The target is a nuclear transport factor 2 family protein from an unclassified Dysgonomonas.

Target sequence: MNTTIKNTIEQLENQLLDAMLHADVETLDKLIHPDLLFNSAMGQTVTKEIDLQSYSSGLMKVHNISATNQQINIIGDTAVVAVTIDMNGEYGVQPISGKVRFLRVWKQFNNNWQIIAGSSVMI

The starting design, a three-helix minibinder of 64 residues: SEFKKLVKKILKGLSKKDQKALLAEIYDNAKKWYNRASKGDSPKSKKRMKNAQEQMDDANELLQ

The site centers on a target helix bearing E49, I50, Q53, S56 and S57. Target residues L59, Y91, G92 and V93 offer a largely nonpolar surface, while its E26, D29 and K61 supply charges. All structures and outcomes here are computed from modelled interfaces, and none is measured. Each step mutates the current lead, meaning the best design so far, and its mutations carry forward only if predicted binding improves.

Step 1. Binder K47 has no stable target contact, while binder Q55 rests against target Q53 and hydrogen bonds to its backbone and to target S56. Would K47R and Q55M, both in helix 3, make binding worse or better?

Prediction: Better, and this becomes the current lead. M55 packs against target Q53 and S57, and R47 forms a salt bridge with target D29 as binder K44 loses its own. Binder N51 and E54 gain hydrogen bonds to target Q53. Methionine may cover this helix face better than a polar amide, but neither mutation is tested alone.

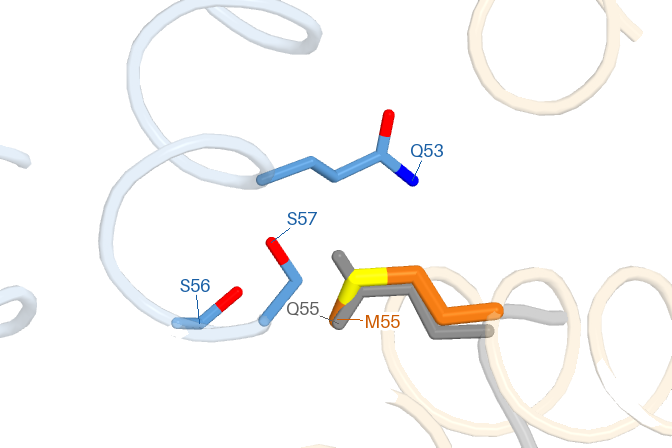
Q55M beside target Q53, S56 and S57, with the old side chain gray, the new one orange and target residues blue. In every panel, a dashed line is a polar contact in that particular model; the text follows the consensus of the predictions, so the two can differ.

Step 2. Binder I26, in helix 2, touches target S57 and L59, and binder M55 touches target Q53 and S57. Do I26L and M55F leave binding intact?

Prediction: No, they impair it severely. The variant cannot be placed reliably on the target. Altered branching or a rigid ring may spoil the fit around target S57, though the two effects cannot be separated.

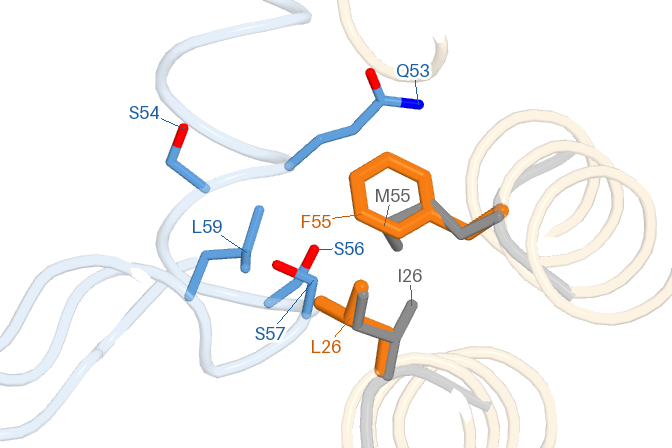
M55F and I26L near target Q53, S57 and L59, with the variant overlaid on the earlier pose.

Step 3. Binder F3, in helix 1, lies against target Q53, S57 and L59. Is the effect of F3E on affinity enhancing, neutral or detrimental?

Prediction: Strongly detrimental. No trustworthy bound arrangement emerges. Glutamate probably fails because it removes the ring's packing surface and brings a charge toward nonpolar target L59.

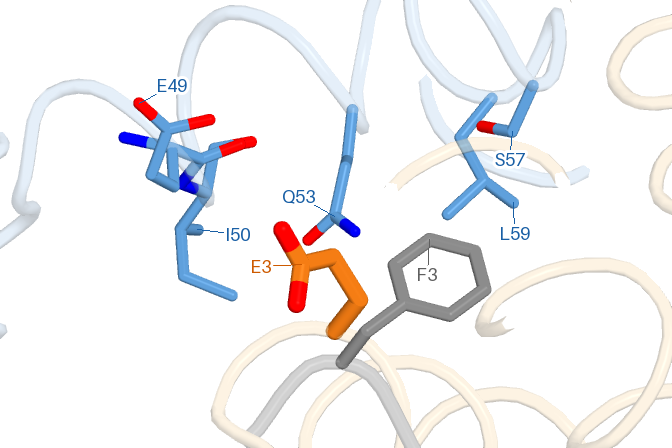
F3E near target Q53, S57 and L59, with the variant overlaid on the earlier pose.

Step 4. Binder R36, in helix 2, lies along target E26 and forms a salt bridge with it. Binder E54, in helix 3, hydrogen bonds to target Q53. Would R36Q with E54H be a gain or a loss for binding?

Prediction: A large loss. Q36 keeps only a hydrogen bond to target E26, H54 finds no lasting partner, and binder N51 loses its backbone hydrogen bond to target Q53. Losing the charge pair, the hydrogen bonds or both could be responsible.

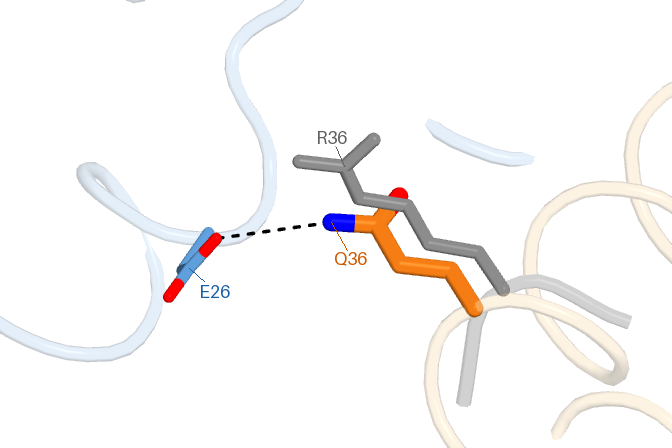
R36Q beside target E26.

Step 5. Binder N51, in helix 3, hydrogen bonds to target E49 and, through its backbone, to target Q53. Would N51S make the design worse at binding or better?

Prediction: Better, so N51S joins K47R and Q55M in the current lead. S51 hydrogen bonds to target Q53, and the bond to target E49 is gone. The short hydroxyl side chain may suit this spacing, enough to offset binder E54 now sitting near the similarly charged target E49.

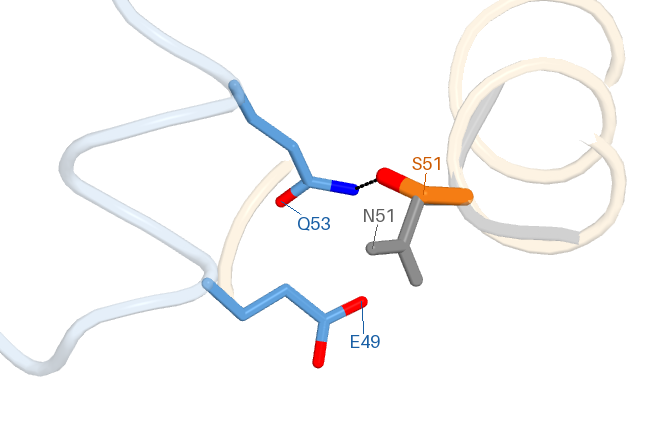
N51S with target E49 and Q53.

Step 6. In helix 2, binder A30 just grazes target S56, and binder R36 packs and pairs its charge with target E26. Does binding survive A30L and R36K intact?

Prediction: No, it is greatly impaired. L30 reaches target S57 and K36 keeps the salt bridge, but binder F3 and L22 lose target L59, and binder I26 loses target S57. The bulkier leucine may wedge the surfaces apart, although lysine's lost packing could also contribute.

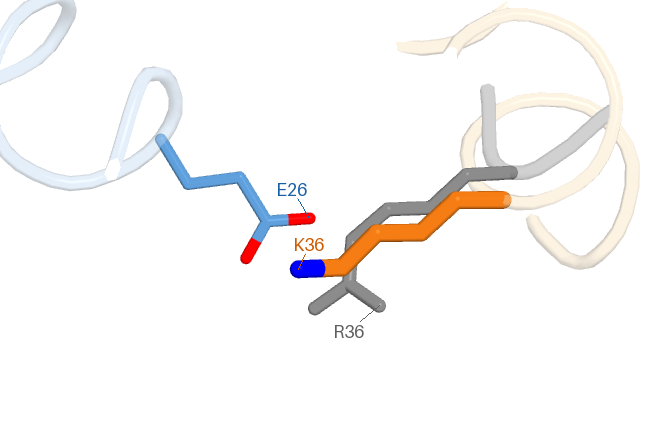
R36K beside target E26.

Step 7. Binder L6, in helix 1, leans on target Y91. How should L6K be classed for affinity: enhancing, neutral or detrimental?

Prediction: Neutral, so the current lead keeps leucine. K6 packs against target I50 instead, and binder I26 loses touch with target S57. Lysine's long carbon chain can plausibly supply some packing while its charge stays in water.

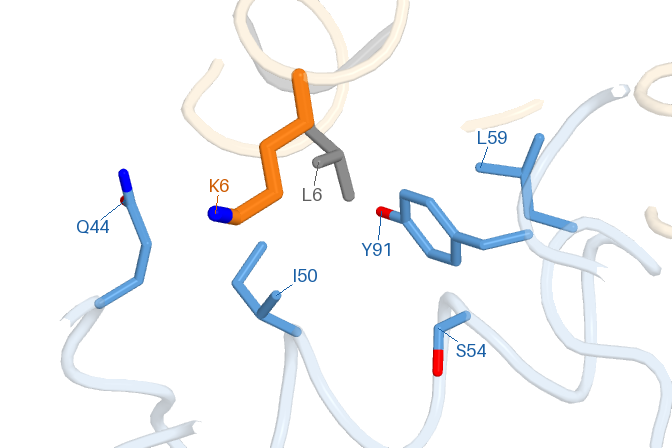
L6K among target Q44, I50 and Y91.

Step 8. Binder A30 makes only glancing contact with target S56. Would A30P be a gain or a loss for binding?

Prediction: A large loss. P30 presses on target S57, while binder L22 loses target L59, binder R36 stops packing against target E26, and binder E54 loses its hydrogen bond to target Q53. Proline lacks the backbone NH that a helix relies on, so it probably distorts helix 2 and shifts contacts well beyond itself.

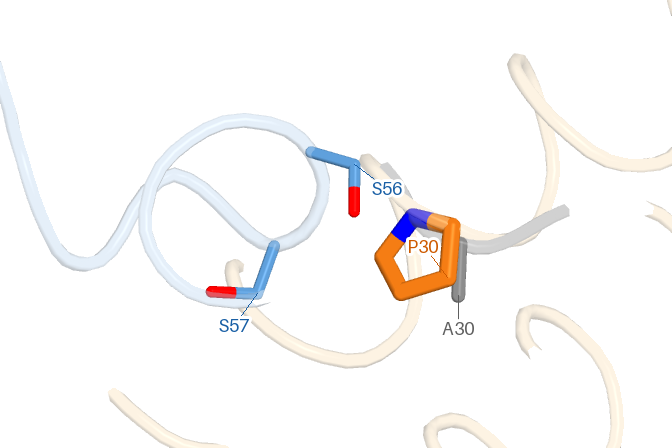
A30P next to target S56 and S57.

Step 9. Binder E2, at the start of helix 1, rests on target I50. Would E2Q make binding worse or better?

Prediction: Neither better nor worse. Q2 touches the same residue, though binder I10 loses contact with target G92. The two side chains are nearly the same shape, which suggests that the charge matters little here.

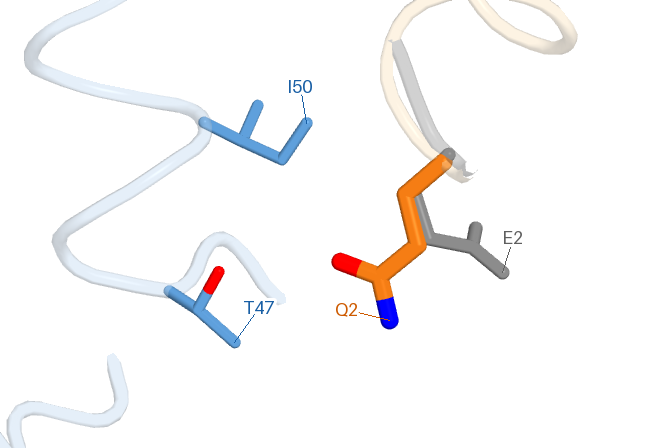
E2Q with target T47 and I50.

Step 10. Binder L14, in a loop, packs against target V93, and binder R47 by now only skims target D29. Do L14M and R47E leave binding intact?

Prediction: Yes, essentially untouched, and neither is kept. M14 still meets target V93. E47 has no persistent contact, but binder K44 regains its salt bridge with target D29, which may compensate for the charge reversal. This hints that M55 mattered more than R47 in step 1, without establishing it.

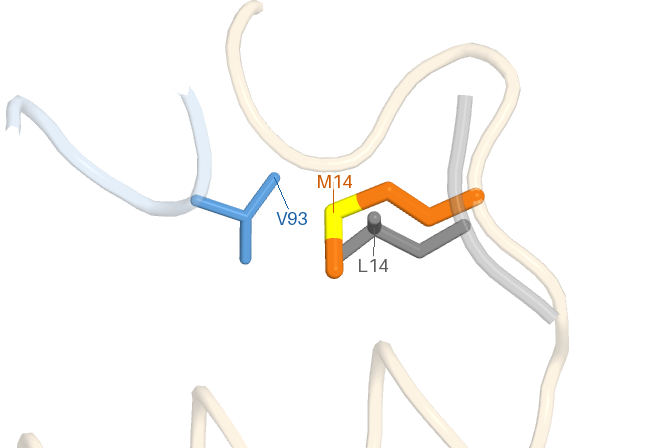
L14M beside target V93.

Step 11. Binder F3 spans target Q53, S57 and L59, while binder A30 brushes target S56. Is the combined effect of F3H and A30G on affinity enhancing, neutral or detrimental?

Prediction: Strongly detrimental. H3 retains only target Q53, and G30 has no stable contact. Binder W33 and M55 gain interactions with target S56, but W33 loses target E26 and binder I26 loses target L59. A smaller, more polar ring and a helix-loosening glycine are both plausible causes.

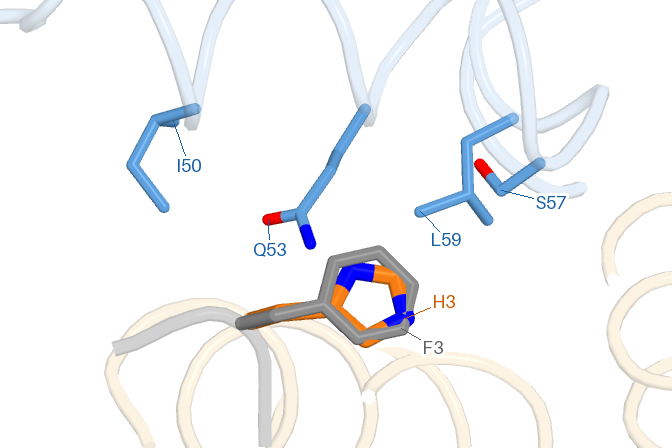
F3H among target I50, Q53, S57 and L59.

Step 12. Binder L6 makes nonpolar contact with target Y91. Would L6E be a gain or a loss for binding?

Prediction: Neither one. E6 hydrogen bonds to that same tyrosine, so one interaction may stand in for another. Since either charge is tolerated, binder position 6 probably lies at the water-exposed rim of the interface.

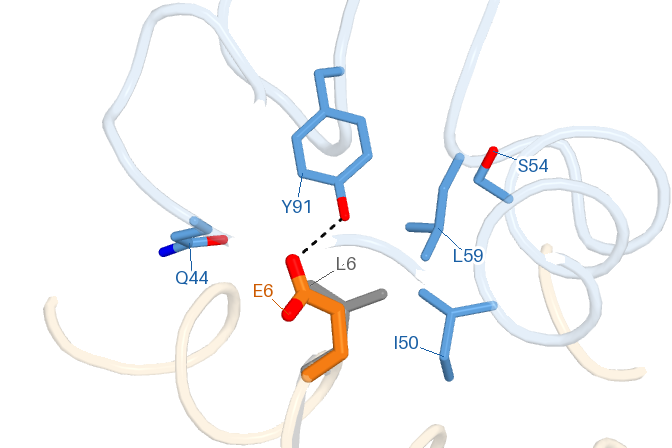
L6E among target Q44, I50 and Y91.

Step 13. Binder E54 hydrogen bonds to target Q53 and sits close to the negative charge of target E49. Would E54W make this design a worse binder or a better one?

Prediction: Worse. W54 only grazes target E49, and the hydrogen bond disappears. That bond seems to be worth more than relief from charge repulsion, a reading that also fits its loss with E54H in step 4.

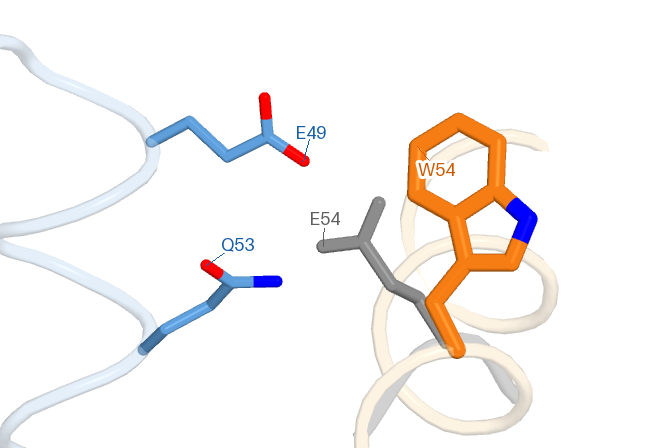
E54W with target E49 and Q53.

Step 14. The ring of binder F3 sits against target Q53, S57 and L59. Does F3Y leave binding intact?

Prediction: No, it impairs binding severely. Y3 keeps those contacts and adds a hydrogen bond to target S57, while binder K44 gains packing against target D29. The contacts do not explain the result. One possibility is that stripping water from the hydroxyl costs more than the new bond repays.

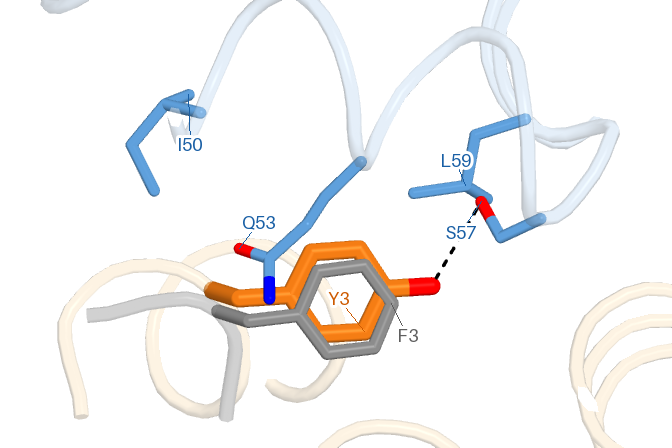
F3Y among target I50, Q53, S57 and L59.

Step 15. Binder F3 links Q53 and S57 on the target helix with L59 in the adjoining loop. Is F3W enhancing, neutral or detrimental to affinity?

Prediction: Detrimental, though less so than F3Y. W3 holds the same partners and also reaches target I50, while binder I10 loses target G92. Tryptophan preserves a largely nonpolar face, but its bulk may nudge helix 1 out of place.

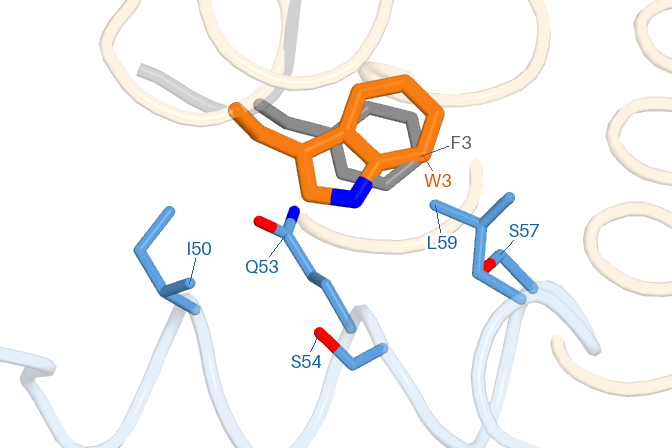
F3W among target I50, Q53, S54, S57 and L59.

Step 16. Binder L14 reaches from its loop to target V93. Would L14I be a gain or a loss for binding?

Prediction: Neither one. I14 maintains that contact, although binder I10 slips off target G92. This meeting of two loops appears indifferent to where the side chain branches.

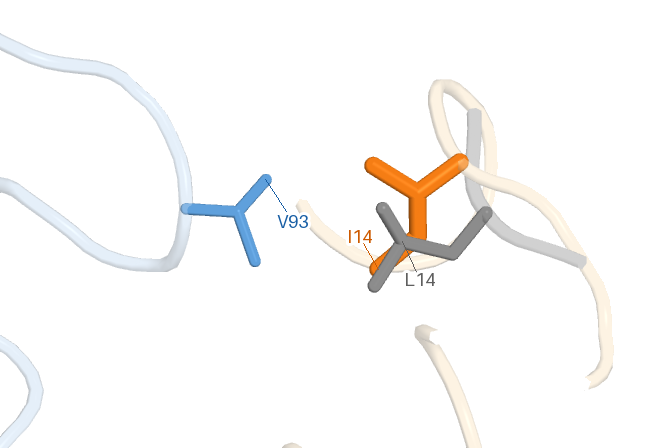
L14I beside target V93.

Step 17. Binder M55 lies across target Q53 and S57. Would M55H make binding worse or better?

Prediction: Far worse. The binder adopts a different pose, with H55 against target V93. A flexible, nonpolar side chain probably helps seat helix 3, and a rigid ring may be unable to do so. The failure of the variant carrying M55F is consistent with this.

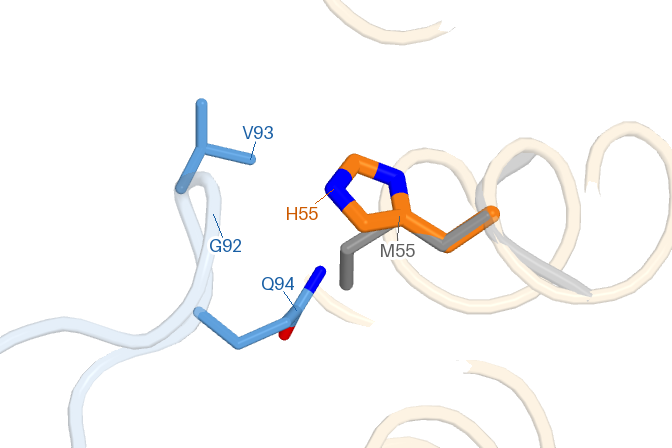
M55H near target G92, V93 and Q94, with the old binder overlaid on the new pose.

Step 18. Binder F3 contacts target Q53, S57 and L59, and binder L6 contacts target Y91. Do F3A and L6Y preserve binding?

Prediction: No, they weaken it greatly. A3 touches only target Q53, adding a backbone hydrogen bond to it. Y6 packs against target Q44, I50 and Y91 and hydrogen bonds to that glutamine. Binder V7 gains target L59, but binder I10 and L22 both lose it. Given the other results at position 3, the missing ring is the likelier cause, though L6Y is not tested alone.

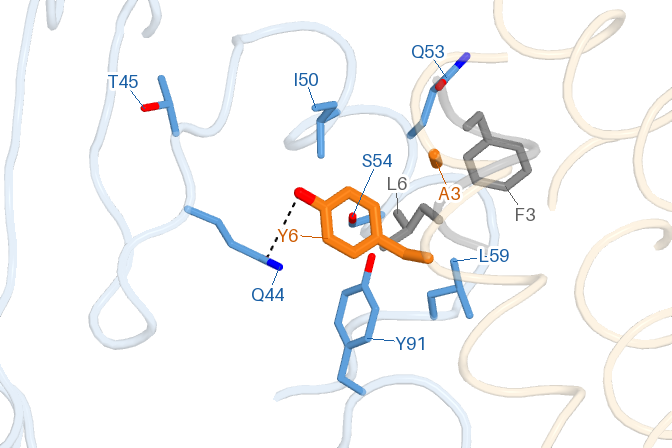
L6Y and F3A among target Q44, I50, Q53, L59 and Y91.

Step 19. Binder L14 has target V93 as its packing partner. Is the effect of L14R on affinity enhancing, neutral or detrimental?

Prediction: Neutral, so leucine stays. R14 still rests on target V93, and binder I10 loses target G92. As with methionine and isoleucine, a stretch of carbon chain seems sufficient, with arginine's charge presumably facing water.

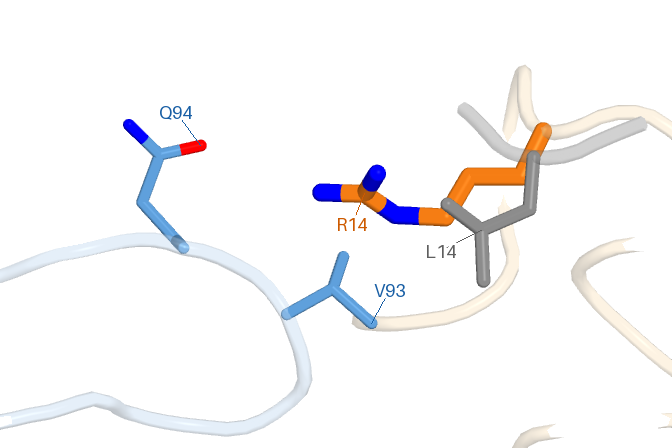
L14R with target V93 and Q94.

The best design overall is the one from step 5, carrying K47R, N51S and Q55M, and it is predicted to bind far better than the start, with a confidently modelled interface.

Final sequence: SEFKKLVKKILKGLSKKDQKALLAEIYDNAKKWYNRASKGDSPKSKRRMKSAQEMMDDANELLQ

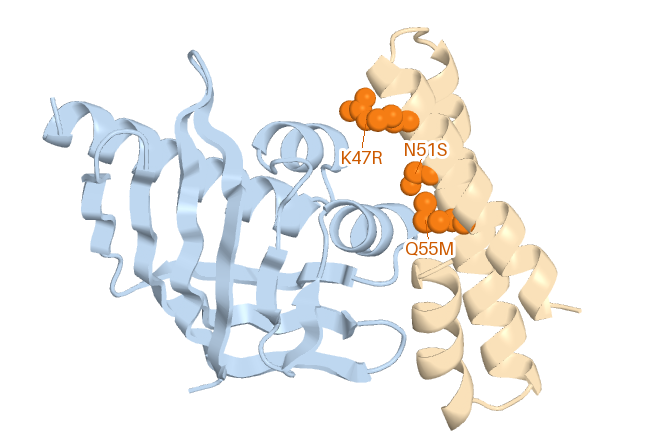
The whole final complex, with the target pale blue, the binder pale orange and the side chains changed by K47R, N51S and Q55M as orange spheres.

The predictions favor a binder that covers target Q53, S57 and L59 with closely fitted nonpolar side chains. Phenylalanine at binder position 3 outperforms every replacement tried, including the other aromatics, and flexible methionine suits position 55. Binder I10, L22 and I26 complete the packing around target L59. At binder position 30, small, helix-friendly alanine is favored, although only proline is tested there alone.

Around this center, the predictions favor serine at binder position 51 and glutamate at 54, both hydrogen bonding to target Q53. Binder R36 is worth keeping against target E26, though it is only ever changed alongside another residue. The modelled interface also includes binder E25 and R48 in salt bridges with target K61 and D29, binder N29 bonding to the backbone of target S57, and binder W33 against target V25, E26 and S56, none of them probed by mutation. Binder positions 2, 6, 14 and probably 47 tolerate changes, even of charge.

The predictions argue against polarity or a change of size at binder position 3, rings at 54 or 55, and proline, and possibly glycine or bulky residues, at 30. Extra contacts at the rim are not expected to make up for a disturbed fit at the center.